Scientist: The site on this ABM domain-containing protein mixes aromatic and aliphatic side chains with charges of both signs, spread over helices and a strand. How does a small binder cover the greasy parts while leaving the polar groups with partners?

The target sequence is: MSNGPLTIIAITTAKPGKEAALGAAQEKLVTETLAEDGCLRYELHQSLDDGRVRIFVETWQSEVQWRAHMEGTAMQRFQASGVGDYFADFALHRLTKVAG

The starting minibinder, 94 residues long, is: DEEIEEEVRFIYYAFYMYILRFYRAKRRGDEEEARETADDLARFARKSRRIFNDLRIEILVRGDDLYALVTFVSGAVVLVRLTPDGYEHVILRR

A model of the two together, with the target as the first chain:
């Protein structure tokens, strides 16, 4: 696991007609995640090019806190809320900063 | 082994929404949705291999039960039964 700050880009695509339901669940996830230990940034961005696409931009103190988040209560509530019915696609990148 | 247990636990939570979908479909008798869910989970596992440290994860359905067959870089092979209430695992090869 990485020892330094971790950047996550999570790209989500809603099923047609499920954009609002997925988005509402995602916004709740943001609110709950911002309070978690080691969460330095947790933003949800709406694609201007595709109404079904939203992107999480996250920064965590380390990969350890990010893995704890993925196993944590905010994520469990998000996944248990039925979002599995709303996703058409999902992609995730774990990144380390090389410039800036 | 602690490394195996940590990765199996992470896998379980990462798959949780698909696990709930699968068993909901089975409880309703909706075999088409259950099959689609298992296929979606297999696709998710394949697309997300790097999150799982490049472990090989195969999704299996036997009867009414959902499983993950996990092959570690070390060569260890673990069979994980996935349920809404938790998971069980058996080490098939160390």
């Amino acid at each position: 696991m990485s020892n330094g700050p971790l950047t996550i880009i999570a790209i989500t695509t809603a099923k047609p007609g499920k954009e609002a339901a997925l988005g509402a669940a995602q916004e709740k996830l943001v609110t709950e995640t911002l309070a978690e230990d080691g969460c330095l940034r947790y933003e949800l961005h709406q694609s201007l090019d595709d109404g079904r696409v939203r992107i999480f931009v996250e920064t965590w103190q380390s990969e350890v806190q990010w893995r704890a988040h993925m196993e944590g209560t905010a994520m469990q509530r998000f996944q248990a809320s039925g979002v599995g019915d709303y996703f058409a696609d999902f992609a995730l990148h774990r990144l380390t900063k090389v410039a800036g | 082994d602690e490394e195996i247990e940590e990765e199996v636990r992470f896998i379980y939570y990462a798959f949780y929404m698909y696990i709930l979908r699968f068993y909901r479909a089975k409880r309703r008798g909706d075999e088409e949705e259950a099959r689609e869910t298992a296929d979606d989970l297999a696709r998710f596992a394949r697309k997300s291999r790097r999150i799982f440290n490049d472990l090989r994860i195969e999704i299996l359905v036997r009867g009414d039960d959902l499983y993950a067959l996990v092959t570690f870089v070390s060569g260890a092979v673990v069979l994980v039964r996935l349920t809404p209430d938790g998971y069980e695992h058996v080490i098939l090869r160390r």

Colleague: It uses two helices. Helix 1 lies mainly against the target's helices, and helix 2 follows the strand. All structures and binding outcomes here are computed predictions, with no measurement behind them. Each trial is compared with the template, meaning the best design so far.

Scientist: What does R9->E do in binder helix 1?

Colleague: It is predicted to be neutral, so the template stays. R9 forms a salt bridge with target E71. Glutamate puts a like charge near E71 but pairs with target R67, in a different pose. The new attraction may offset the loss.

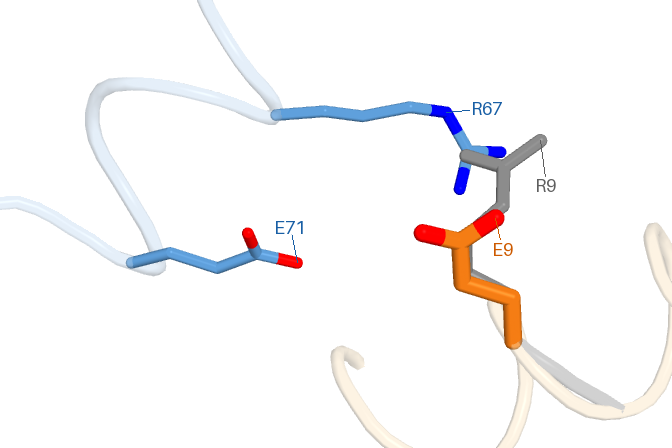
R9->E near target R67 and E71, with the old binder laid onto the new pose; the old side chain is gray, the new one orange and target residues blue. Dashes in these pictures mark polar contacts in a single prediction; the description keeps to bonds found in a majority of the models.

Scientist: And its neighbor, F10->M?

Colleague: That is predicted to be deleterious. The binder's ring rests against target W66, R67, M70 and E71, and with methionine no reliable complex emerges. A flexible chain probably cannot stand in for that broad, flat surface.

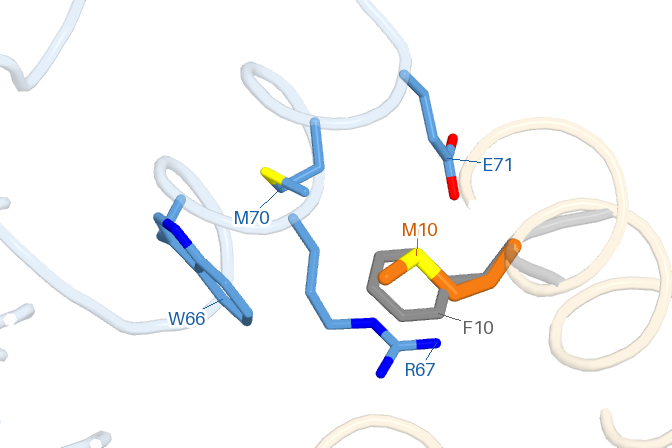
F10->M laid onto the earlier pose, with target W66, R67, M70 and E71.

Scientist: What about E7->R + F10->V?

Colleague: The prediction is deleterious, and the binder's placement becomes uncertain. In helix 1, E7 pairs with target R67, which arginine would be expected to repel, while valine offers much less surface than F10. Either could be responsible.

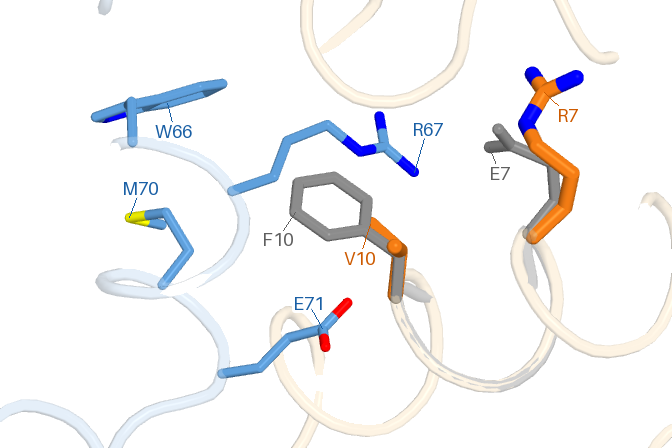
E7->R + F10->V laid onto the earlier pose, with target W66, R67, M70 and E71.

Scientist: How does F10->Y + R21->L fare?

Colleague: It is predicted to be deleterious, with no dependable pose. Tyrosine adds a hydroxyl to the ring. Farther along helix 1, R21 hydrogen-bonds to the backbone of target G84, which a leucine side chain cannot do. This trial cannot separate the effects.

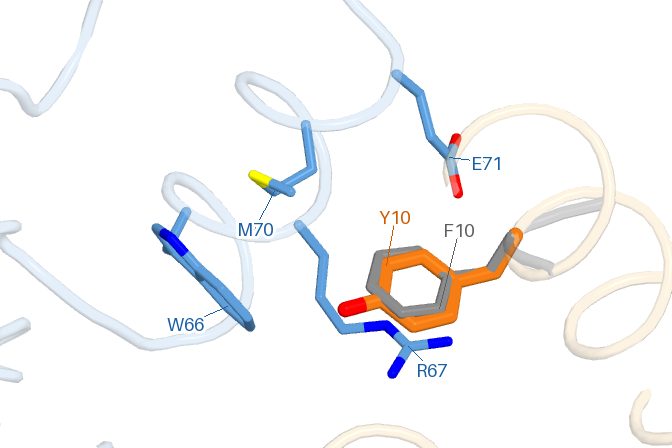
F10->Y laid onto the earlier pose, with target W66, R67, M70 and E71.

Scientist: And A14->Q + R21->V, both in helix 1?

Colleague: This pair is also predicted to be deleterious, leaving the starting design as the template. Binder A14 only grazes target Q79, and glutamine might crowd that spot, while valine gives up arginine's bond to target G84. Without a trustworthy pose, both explanations are guesses.

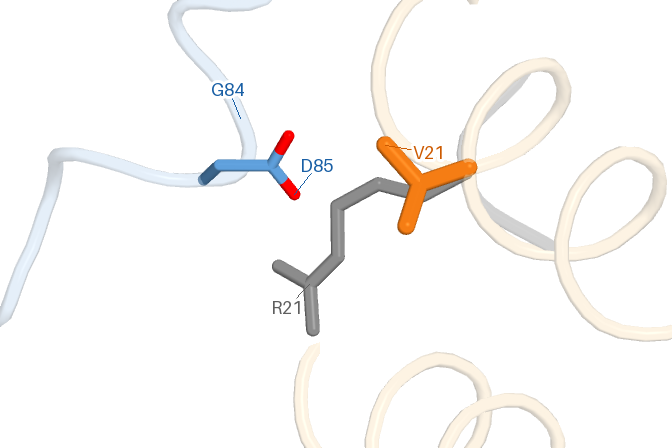
R21->V laid onto the earlier pose, with target G84 and D85.

Scientist: What happens with I51->A in helix 2?

Colleague: It is predicted to be strongly beneficial and becomes the template. Isoleucine touches target W66 and L92, whereas alanine keeps only L92. Helix 1 adjusts too: F10 loses contact with target E71 as R9 settles against it, Y13 gains a backbone hydrogen bond to target Q76, and Y16 reaches target A80. Removing bulk may let the whole binder sit better.

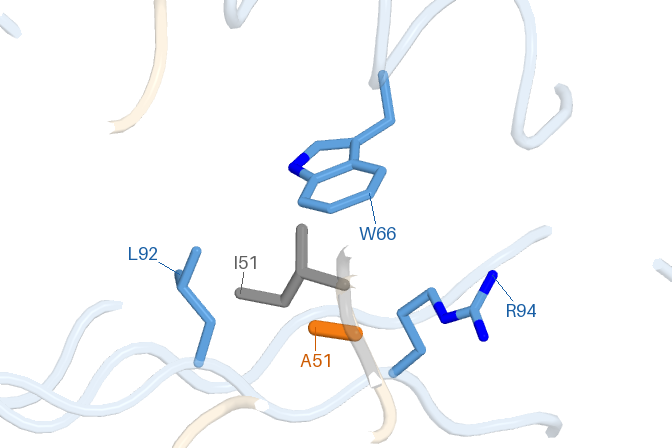
I51->A with target W66, L92 and R94.

Scientist: From there, what does Y13->H + Y16->R do?

Colleague: The predicted effect is neutral, and the template holds. Binder H13 keeps the contact with target E71 and the backbone bond to Q79, but lets go of Q76. Binder R16 stays against target Q79 and trades A80 for a hydrogen bond to the Q76 backbone. Binder M17 also loses its backbone bond to target Q79, and binder L20 its contact with target A80.

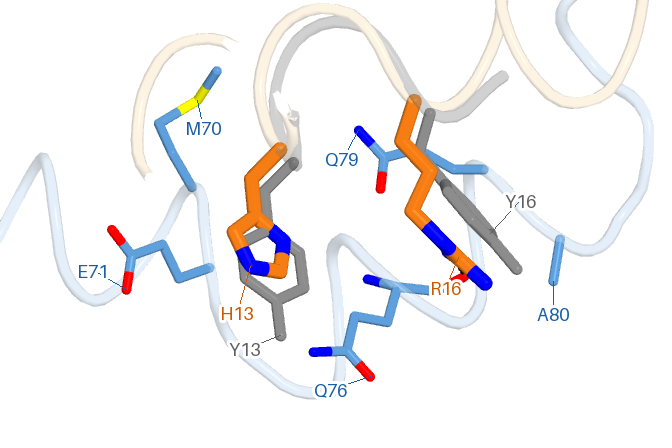
Y13->H + Y16->R with target M70, E71, Q76, Q79 and A80.

Scientist: What about F10->Y by itself?

Colleague: It is predicted to be strongly deleterious. F10 nestles among target W66, R67 and M70, and the tyrosine variant finds no convincing placement. Since only a hydroxyl is added, this patch seems to lack either room or a partner for it.

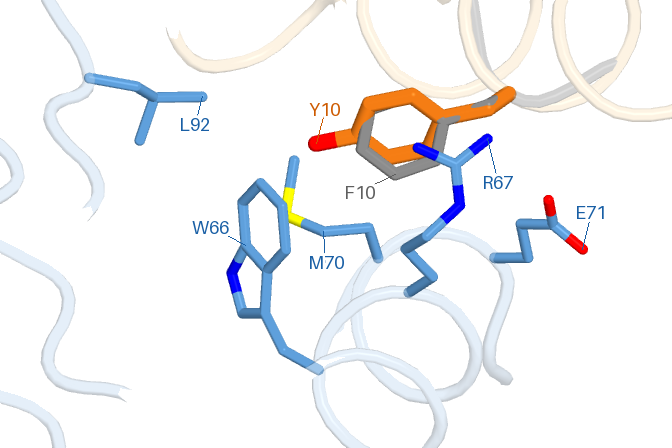
F10->Y laid onto the earlier pose, with target W66, R67, M70, E71 and L92.

Scientist: And S48->L in helix 2?

Colleague: Strongly deleterious in the prediction, with no reliable pose. Serine sits against target L92 and hydrogen-bonds to its backbone. Leucine lacks the hydroxyl and is probably too large so close to the strand.

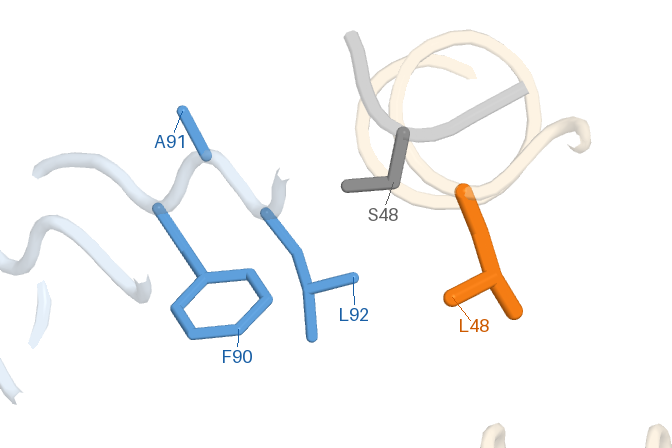
S48->L with target F90, A91 and L92.

Scientist: How about R9->Q + L20->M in helix 1?

Colleague: Together they are predicted to be strongly deleterious, and the docking becomes uncertain. Glutamine cannot keep R9's salt bridge to target E71, and methionine replaces a leucine lying against target A80. The earlier tolerance of R9->E casts some suspicion on position 20, but that involves another template and pose, so the cause is unresolved.

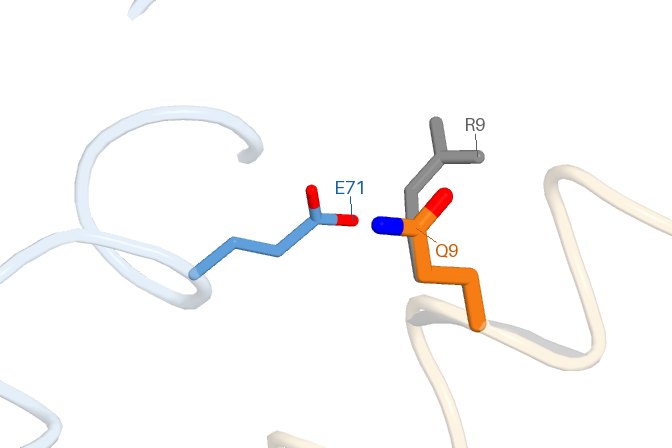
R9->Q laid onto the earlier pose, with target E71.

Scientist: What comes of Y13->H + Y16->L?

Colleague: This is predicted to be beneficial, and both replacements enter the template. H13 again keeps target E71 and Q79 while losing Q76. L16 touches target Q79 but no longer A80, and binder M17 loses its backbone bond to Q79. The neutral Y13->H + Y16->R variant differs only at position 16, so leucine is favored over arginine there, perhaps because binder L20 stays against target A80. The contacts alone don't explain the gain over the tyrosines.

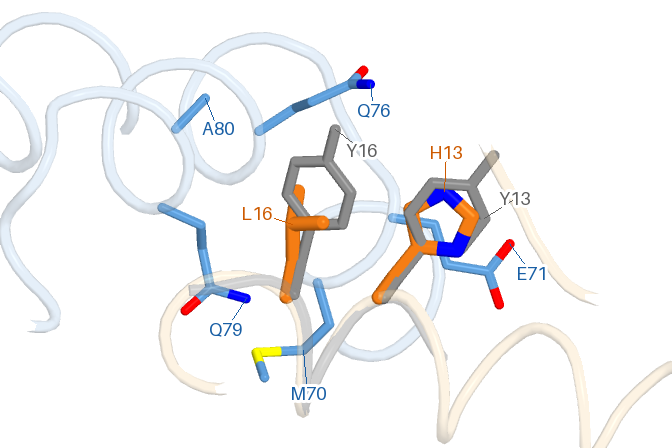
Y13->H + Y16->L with target M70, E71, Q76, Q79 and A80.

Scientist: And R50->G in helix 2?

Colleague: The prediction is beneficial, and glycine is carried forward. Position 50 hydrogen-bonds to target R94 through its own backbone both before and after, so the contacts offer no explanation. Removing a positive charge near a target arginine is one possibility.

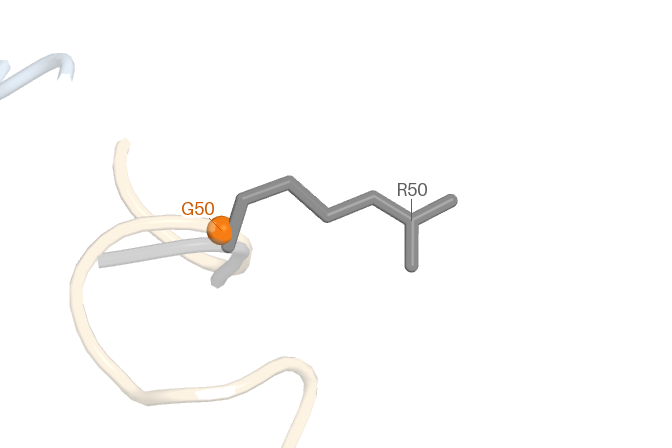
R50->G, with no target residue close enough to be drawn.

Scientist: What does R9->K + E33->D do?

Colleague: It is predicted to be neutral and is not kept. Lysine preserves the contact and salt bridge with target E71, which binder F10 now touches again. In helix 2, aspartate leaves a negative charge near target D85, just as glutamate does.

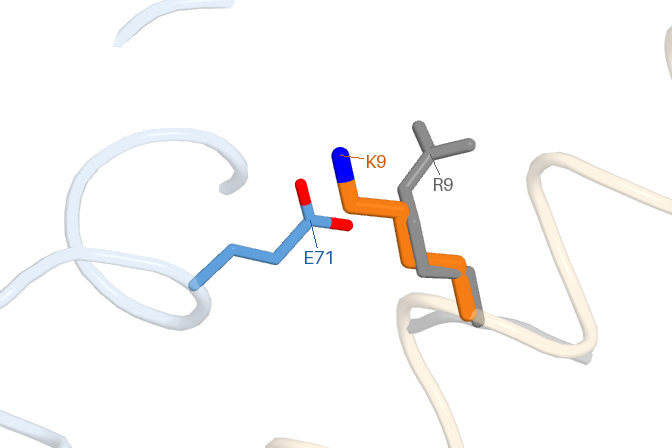
R9->K with target E71.

Scientist: And H13->K?

Colleague: Neutral again, by prediction, so histidine stays. Lysine retains the contacts with target E71 and Q79 and restores those with Q76. Binder F10 gains target E71, while binder K47 no longer lies against target D89. Reaching Q76 apparently brings no net advantage.

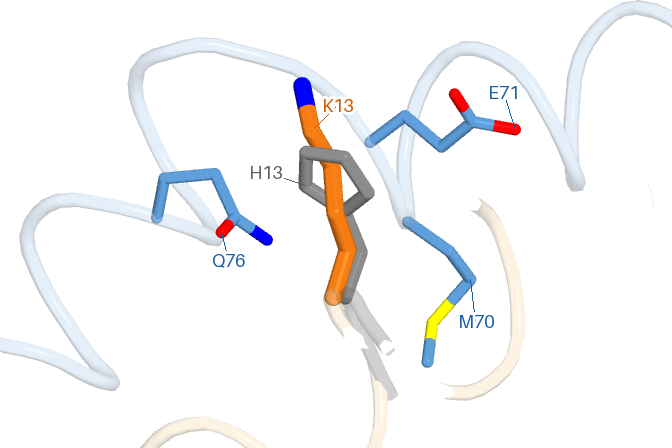
H13->K with target M70, E71 and Q76.

Scientist: How does K47->N fare in helix 2?

Colleague: It is predicted to be neutral, leaving the template unchanged. Lysine lies along target D89 and A91 and forms a salt bridge with D89, while asparagine only skims the strand from D89 to H93. That bridge looks dispensable, perhaps because water competes for both charges.

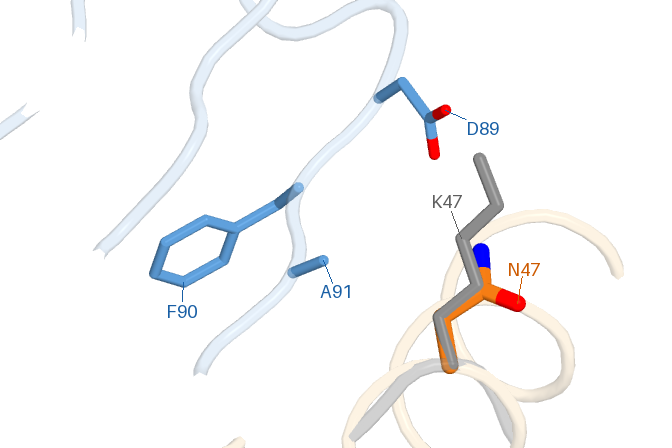
K47->N with target D89, F90 and A91.

Scientist: What about E7->V + A14->P?

Colleague: The pair is predicted to be strongly deleterious. Valine loses the salt bridge to target R67 and makes no lasting contact. Proline presses against target M70, which alanine only brushes, but it lacks the amide hydrogen that a mid-helix residue needs. The lost charge pair, a distorted helix 1 or both could account for the result.

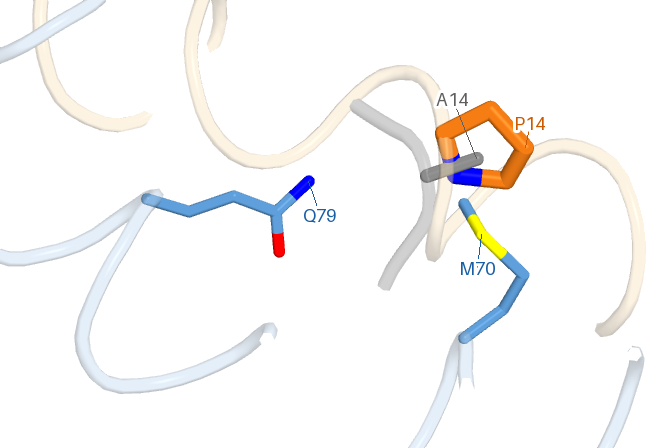
A14->P with target M70 and Q79.

Scientist: And G50->W?

Colleague: Tryptophan is predicted to be strongly deleterious. The backbone bond to target R94 survives, and binder K47 loses its close fit against target D89, which hardly explains so large an effect. With glycine ahead of both arginine and tryptophan, bulk may be a better explanation than charge alone.

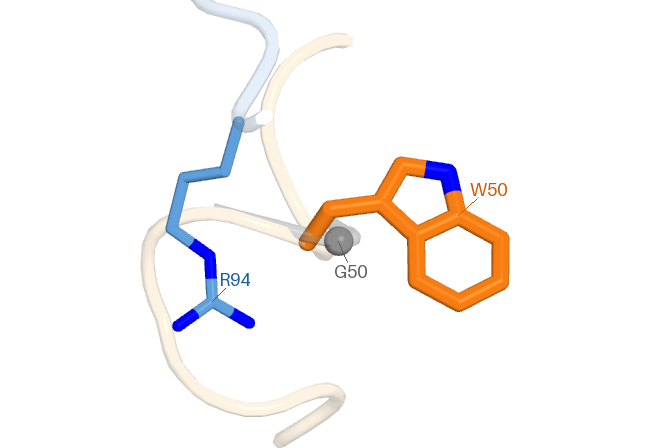
G50->W with target R94.

Scientist: What does K47->R do?

Colleague: Its predicted effect is neutral, so lysine remains. Arginine keeps the salt bridge to target D89 but no longer lies snugly along D89 and A91. As with asparagine, the position seems tolerant.

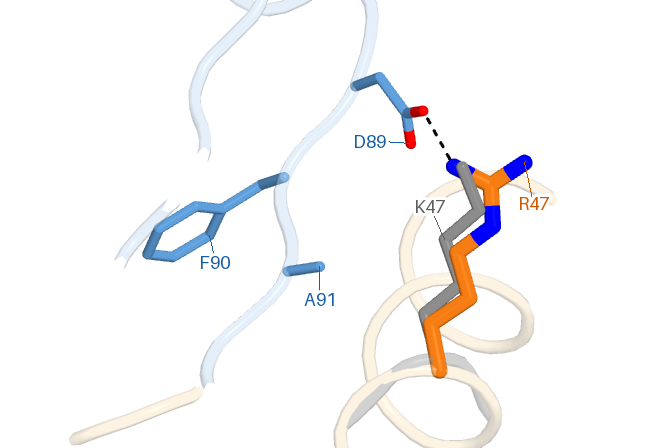
K47->R with target D89, F90 and A91.

Scientist: Which design ranks highest overall?

Colleague: The one carrying Y13->H + Y16->L + R50->G + I51->A, which is predicted to be far better than the start and has a confidently modelled interface.

Its sequence is: DEEIEEEVRFIYHAFLMYILRFYRAKRRGDEEEARETADDLARFARKSRGAFNDLRIEILVRGDDLYALVTFVSGAVVLVRLTPDGYEHVILRR

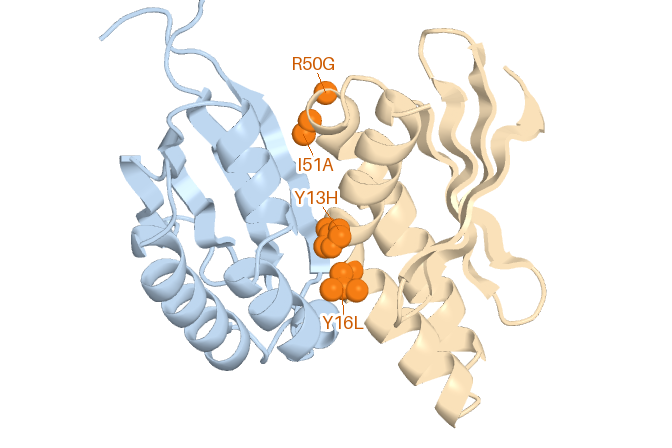
The whole final complex, with the target pale blue, the binder pale orange and the side chains that differ from the start as orange spheres.

Scientist: So what does this target want from a binder?

Colleague: On helix 1, the predictions favor phenylalanine at position 10, against target W66, R67 and M70, and disfavor methionine or even tyrosine. They favor leucine at 16 alongside histidine at 13, where lysine does about as well. Binder E7 facing target R67, a small A14, L20 against target A80 and R21 bonded to target G84 look worth keeping, though the evidence comes only from paired replacements.

On helix 2, they favor small residues near the target's strand: serine at 48 to bond with the backbone of target L92, glycine at 50 and alanine at 51. Binder M17 and F44 add nonpolar contact around target F90, and binder R24 and R43 pair with target D85 and D89, but none of these is varied here.

Salt bridges from binder positions 9 and 47 appear more negotiable. What the predictions argue against is altering the ring at 10, putting bulk at 48, 50 or 51 and, less certainly, placing proline within helix 1.